# A nanobody against dissimilatory sulfite reductase D

The binder covers a surface of dissimilatory sulfite reductase D where a helix, carrying leucines, a tyrosine and a glutamine, lies beside short strands. That binder is a nanobody (VHH) of 124 residues.

Target sequence: MKRIDRHEVIRAIQRHLQLRKEERRLPLIVLKEQLSSVVGYDFDTLRPILLDLYQEGLLISGRTLNSTYFTLPEYV

Starting binder: QVQLVESGGSLVQPGGSLRLSCAASGRTDSLKDMGWFRQAPGKEREFVAAIYETFDATNYADSAKGRFTLSRDNTKNTVYLQMNSLKPDDTAVYYCAATTRSAGFGSGRNADYWGQGTQVTVSS

All structures here are computed, and every verdict rests on a prediction rather than a measured affinity. Numbering runs sequentially along each chain, without an antibody scheme.

At the start, the binder's CDR2 loop lies against the target's helix and strands, CDR1 reaches target Tyr54, and CDR3 makes backbone hydrogen bonds to target Tyr54, Gln55 and Ser61. Each mutant edits the reference, the best binder so far.

## The loops around target Tyr54

Is Arg101Phe, in CDR3, predicted to bind better or worse than the reference?

Result: Neither; the prediction is about the same. Arginine only grazes target Tyr54, and phenylalanine only grazes target Ser61, Gly62 and Arg63, so neither seems to contribute much. The reference keeps Arg101.

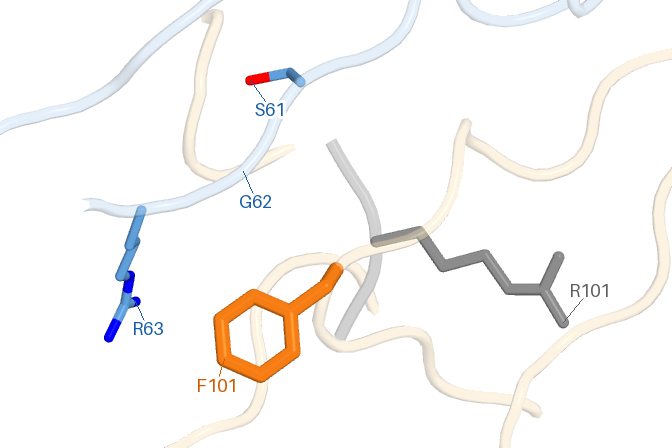
Arg101Phe near target Ser61, Gly62 and Arg63, with the old binder laid onto the new pose, the old side chain gray, the new one orange and target residues blue. Only one of the repeated predictions is pictured each time, with dashes for its possible hydrogen bonds; the text counts only contacts that most of the models share.

How would you characterise the effect of Asp33Phe in CDR1 with Tyr52His in CDR2?

Result: Unfavourable; predicted binding suffers. In the reference, Asp33 hydrogen-bonds to target Tyr54, while Tyr52 rests against target Leu51, Tyr54 and Gln55 and hydrogen-bonds to the glutamine. Phenylalanine cannot supply the aspartate's bond, and histidine offers a smaller, more polar ring. The mutant cannot be placed reliably, and neither edit can be singled out. Both are dropped.

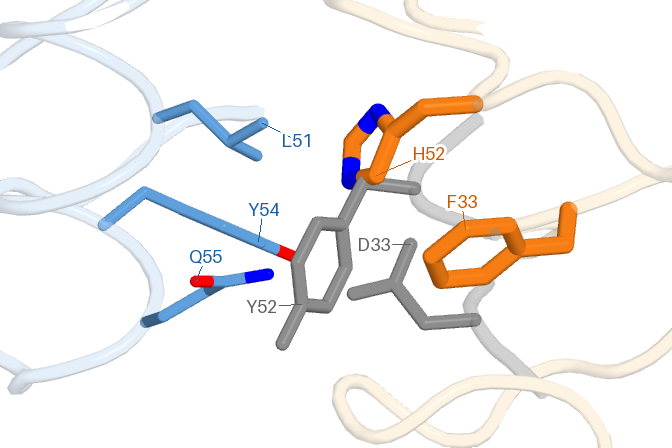
Tyr52His and Asp33Phe with target Leu51, Tyr54 and Gln55.

What is the expected outcome of Phe55Lys, in CDR2?

Result: Probably much diminished binding. The binder's phenylalanine sits among target Leu50, Leu51, Tyr54 and Phe70. The lysine mutant has no dependable pose, plausibly because a charge is costly to bury in this hydrophobic patch. Phe55 stays.

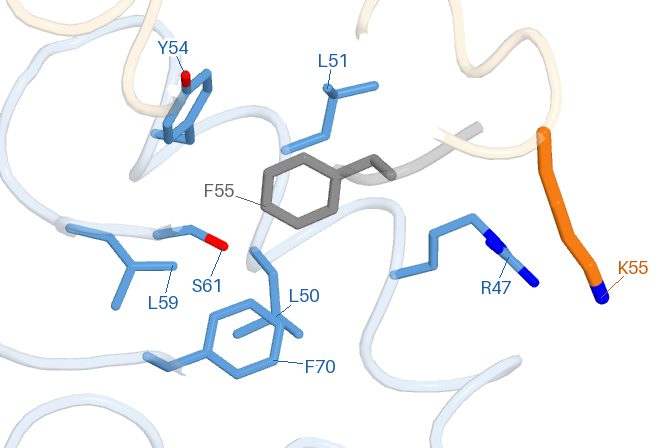
Phe55Lys laid onto the earlier design's pose, with target Arg47, Leu50, Leu51, Tyr54, Leu59, Ser61 and Phe70.

## The strand edge and the hydrophobic patch

Is Ser102Thr, in CDR3, expected to enhance or reduce affinity?

Result: It is expected to enhance it. Threonine keeps the backbone pairing with target Ser61 but loses serine's hydrogen bond to target Tyr69. The backbones of binder Asp29 and Leu31 now bond to target Arg63, so the gain may come from how CDR1 settles. This mutant becomes the reference.

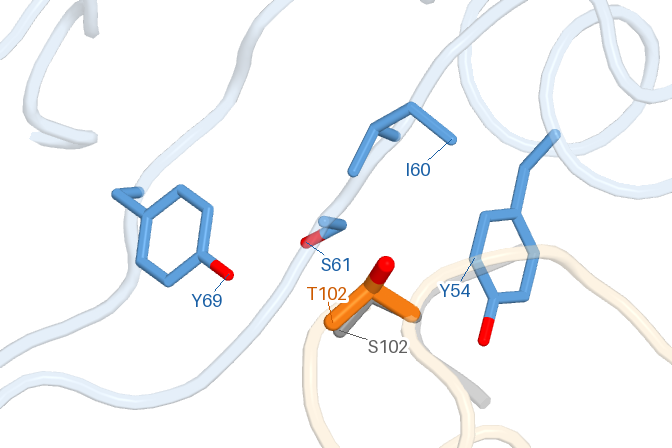
Ser102Thr with target Tyr54, Ile60, Ser61 and Tyr69.

Is the mutant carrying Asp33Glu and the CDR2 edit Thr54Glu a stronger or weaker binder?

Result: Far weaker, as modelled. The reference's Asp33 bonds to target Tyr54, and its Thr54 bonds to target Ser61 while lying against target Gly62 and Thr68. Glutamate lengthens both side chains and adds a charge beside the strands, either of which could disrupt a close fit. No trustworthy pose emerges, and the pair is discarded.

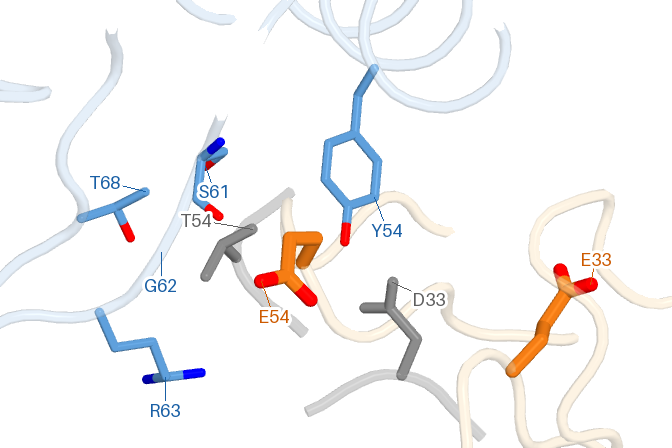
Thr54Glu and Asp33Glu with target Tyr54, Ser61, Gly62, Arg63 and Thr68.

Would Phe55Leu be predicted to bind better or worse than the reference?

Result: Better; predicted binding improves. Leucine keeps the backbone bond to target Arg47 and the packing against target Leu50, Leu51, Tyr54 and Phe70, though it no longer reaches target Leu59 or Ser61. Binder Ala57 gains contact with target Leu51. A smaller hydrophobe apparently suits the patch too, but the contacts do not clearly explain the gain. Leu55 is carried forward.

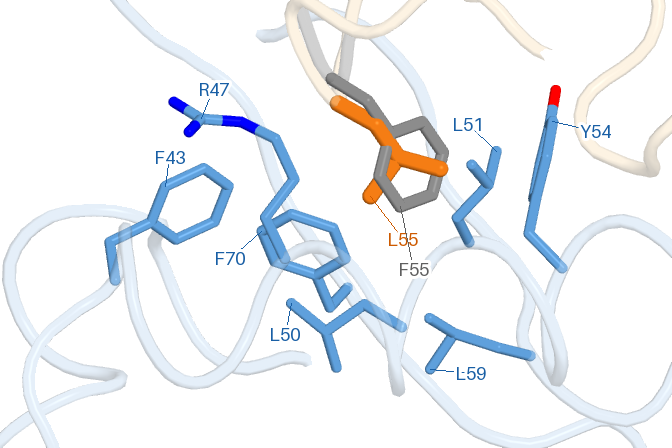
Phe55Leu with target Phe43, Arg47, Leu50, Leu51, Tyr54, Leu59 and Phe70.

What effect do Thr54Met and Thr102Ser have together?

Result: Strongly unfavourable in the prediction. Methionine spreads across target Ser61, Gly62, Arg63 and Thr68 but lacks threonine's hydrogen bond to Ser61. The binder's Ser102 keeps its backbone pairing, while its Lys32 loses a bond to target Tyr54. The missing hydroxyl is a plausible cause, though this pair cannot establish it. Neither edit is kept.

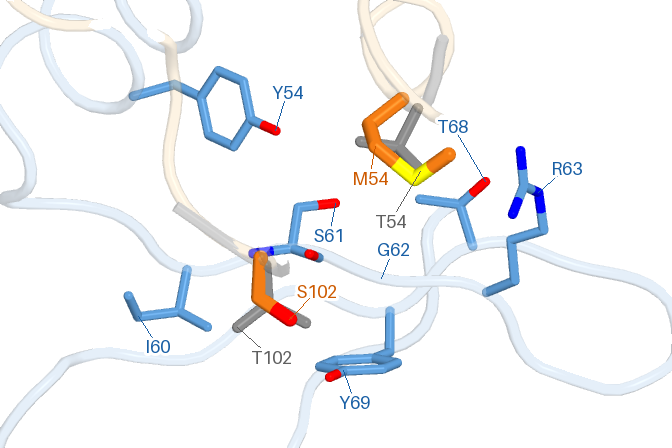
Thr54Met and Thr102Ser with target Tyr54, Ile60, Ser61, Gly62, Arg63, Thr68 and Tyr69.

## CDR1 and the contacts along the strands

What outcome is expected from Asp29Val with Asp33Thr, both in CDR1?

Result: Probably a large loss of binding. Asp29 bonds through its backbone to target Arg63, and Asp33 bonds to target Tyr54, but neither replacement holds a lasting contact. The binder shifts, and its Leu31 and Lys32 also lose their hydrogen bonds, suggesting that CDR1 helps set the pose. Both aspartates stay.

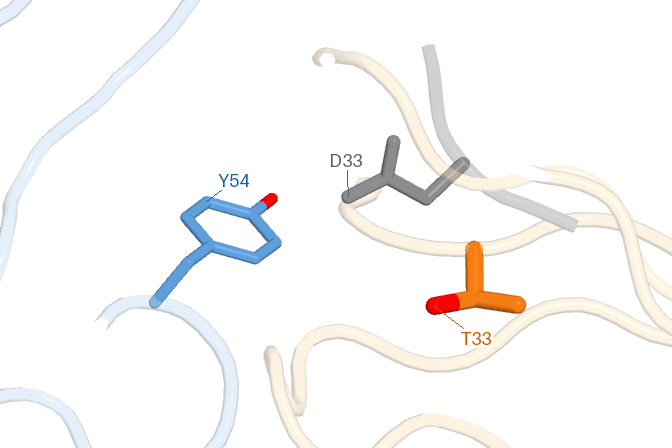
Asp33Thr with target Tyr54.

Are Thr54Val and the CDR3 edit Gly106Ser together expected to enhance or reduce affinity?

Result: They are expected to reduce it sharply. Valine resembles threonine in shape and touches target Tyr54, Ser61 and Gly62, but cannot form its side-chain bond to Ser61. Binder position 106 only brushes target Gln55 either way, although replacing glycine may constrain the loop. The two effects cannot be separated, and the reference stands.

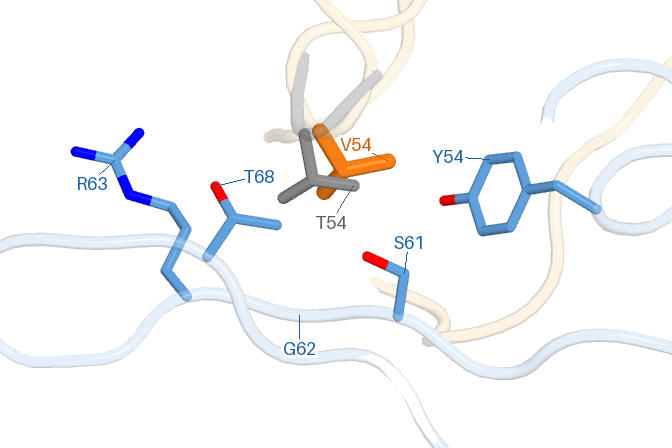
Thr54Val with target Tyr54, Ser61, Gly62, Arg63 and Thr68.

Does Lys32Trp in CDR1 with Arg101Trp make a stronger or weaker binder?

Result: Much weaker, by prediction. The binder's Lys32 hydrogen-bonds to target Tyr54, which Arg101 scarcely contacts, and the mutant has no convincing pose. Since position 101 accepts phenylalanine earlier, losing the lysine is the likelier cause, though tryptophan's bulk could matter at either site. Both edits are set aside.

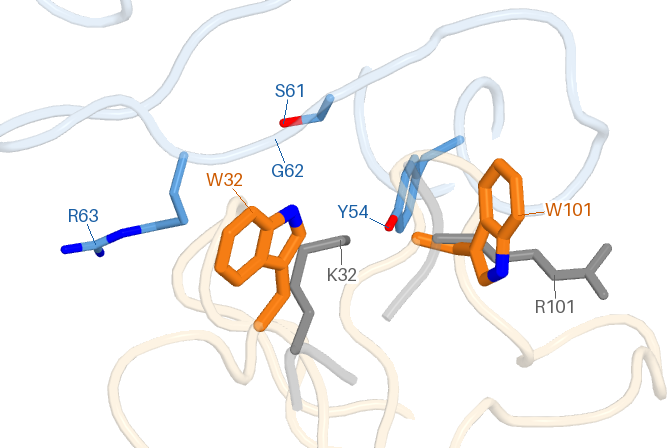
Lys32Trp and Arg101Trp with target Tyr54, Ser61, Gly62 and Arg63.

Is Thr54Leu alone predicted to bind better or worse?

Result: Worse; predicted binding drops. Leucine lies against target Ser61, Gly62, Arg63 and Thr68 but gives up the hydrogen bond to Ser61. This isolated edit suggests that broader packing does not replace a small polar residue here. Thr54 stays.

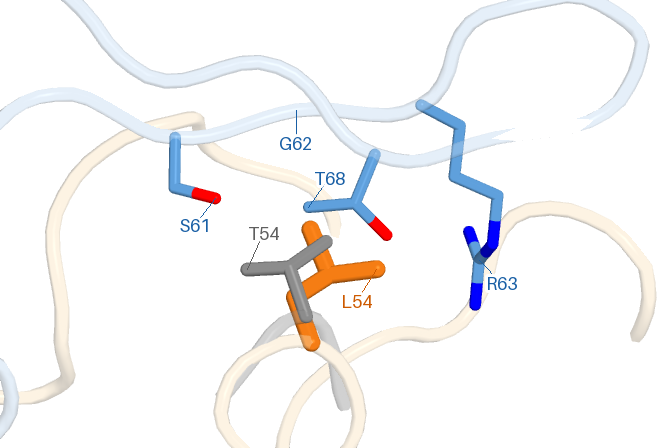
Thr54Leu with target Ser61, Gly62, Arg63 and Thr68.

## The helix face and its neighbouring strands

How would you characterise Tyr52Phe together with the CDR3 edit Ala103Thr?

Result: Favourable; computed binding improves. Phenylalanine loses tyrosine's hydrogen bond to target Gln55 but packs against that residue as well as target Leu51 and Tyr54. Binder Asn59 now bonds to the glutamine, and the backbone of binder Gly104 bonds to target Tyr54. Thr103, like the alanine, only skims target Tyr54 and Ile60. The edits share the credit, and both enter the reference.

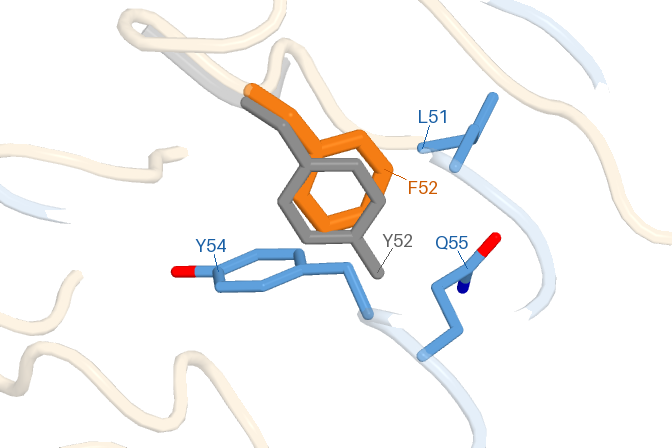
Tyr52Phe with target Leu51, Tyr54 and Gln55.

What is the expected outcome of Thr54Leu with Thr102Lys?

Result: Probably diminished binding. Leucine again forfeits the bond to target Ser61, this time contacting target Leu51, Tyr54 and Phe70 as well as the serine. Lysine keeps the backbone pairing and bonds to target Tyr69, but CDR1 loses bonds to target Arg63 and Tyr54. Thr54Leu is already unfavourable alone, so lysine need not be at fault. The reference is unchanged.

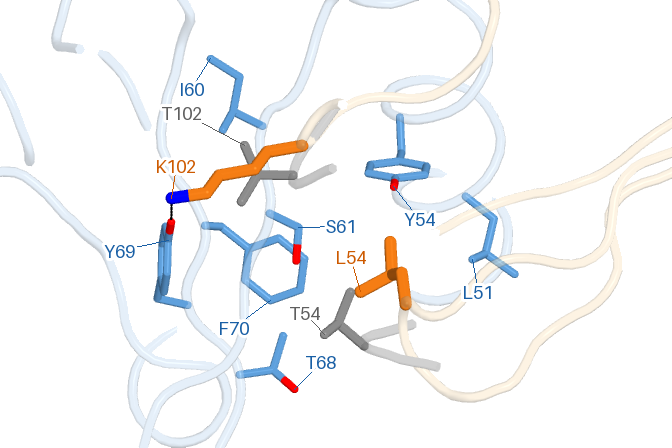
Thr54Leu and Thr102Lys with target Leu51, Tyr54, Ile60, Ser61, Thr68, Tyr69 and Phe70.

Is Phe52Gln expected to enhance or reduce affinity?

Result: It is expected to reduce it. Glutamine still touches target Leu51 and Tyr54 but loses contact with target Gln55. A flexible, polar side chain probably covers this helix face less well than a flat ring. Phe52 is retained.

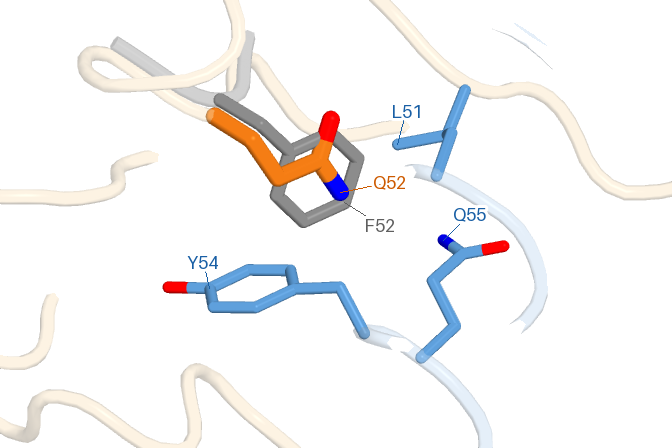
Phe52Gln with target Leu51, Tyr54 and Gln55.

Is the Phe52Ser and Thr54Ser mutant stronger or weaker than the reference?

Result: Far weaker in the model. Of the ring's partners, binder Ser52 retains only target Tyr54. Binder Ser54 preserves the bond to target Ser61, yet CDR1 loses bonds to target Arg63 and Tyr54. Removing the ring is the likelier cause, although neither serine is tested alone. Both are dropped.

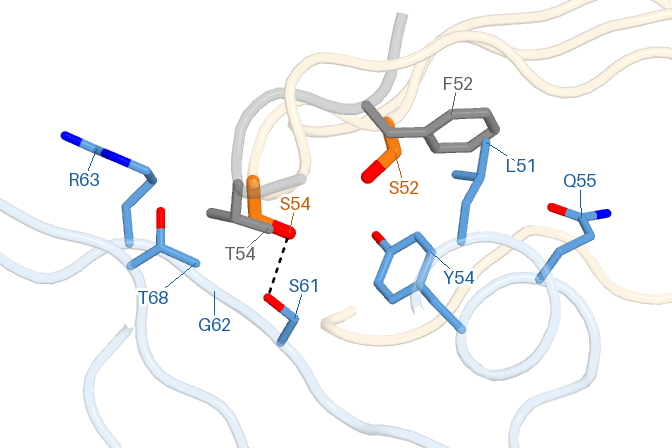
Thr54Ser and Phe52Ser with target Leu51, Tyr54, Gln55, Ser61, Gly62, Arg63 and Thr68.

Is Leu55Phe with Thr102Ser predicted to bind better or worse?

Result: Better; predicted binding rises. Phenylalanine keeps leucine's contacts and also reaches target Leu59 and Ser61, while serine maintains the backbone pairing with target Ser61. Fuller packing may outweigh the loss of binder Asp56's salt bridge to target Arg47, but neither edit is isolated. Both reverse earlier improvements, so preferences here seem to depend on the surrounding residues. This mutant becomes the reference.

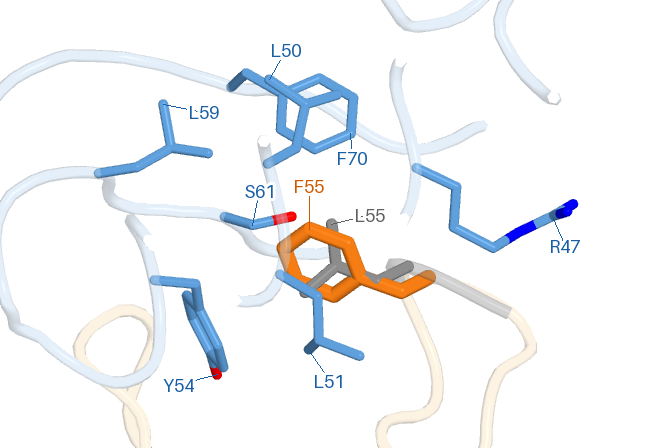
Leu55Phe with target Arg47, Leu50, Leu51, Tyr54, Leu59, Ser61 and Phe70.

What effect does Thr54Gln have?

Result: Strongly unfavourable; predicted binding falls steeply. Glutamine still lies against target Gly62 and Thr68 and gains a backbone bond to target Lys32, but loses the bond to target Ser61. The binder's own Lys32 also loses its bonds to target Tyr54 and Ser61. Polarity alone seems insufficient without threonine's short reach. Thr54 stays.

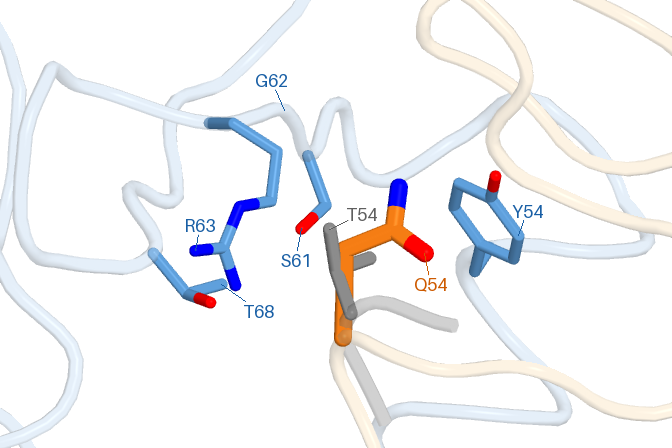
Thr54Gln with target Tyr54, Ser61, Gly62, Arg63 and Thr68.

## What this target wants

The best design is the reference made by Leu55Phe and Thr102Ser. It differs from the start only by Tyr52Phe and Ala103Thr, yet its predicted binding is far better and its interface is confidently modelled.

Final binder: QVQLVESGGSLVQPGGSLRLSCAASGRTDSLKDMGWFRQAPGKEREFVAAIFETFDATNYADSAKGRFTLSRDNTKNTVYLQMNSLKPDDTAVYYCAATTRSTGFGSGRNADYWGQGTQVTVSS

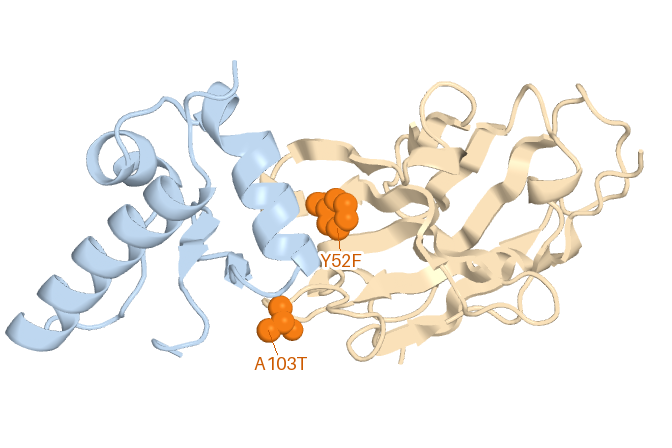
The whole final complex, with the target pale blue, the binder pale orange and the side chains that differ from the start as orange spheres.

The predictions favor an aromatic ring at binder position 52, covering target Leu51, Tyr54 and Gln55, and a sizeable hydrophobe at binder position 55, among target Leu50, Leu51, Tyr54 and Phe70. Phenylalanine fills both places in the best design, with leucine also suitable at 55. Between them, they favor binder Thr54, short and able to hydrogen-bond to target Ser61.

They also favor keeping binder Lys32 and Asp33 as polar partners for target Tyr54, although these are only changed alongside other edits. Serine or threonine at binder position 102 preserves backbone pairing with target Ser61, and binder Thr103 rests against target Ile60.

On the binder, the predictions argue against a charge like lysine's at 55, glutamine or serine in place of the ring at 52, longer or purely hydrophobic side chains at 54, and edits that loosen CDR1's hold on target Tyr54.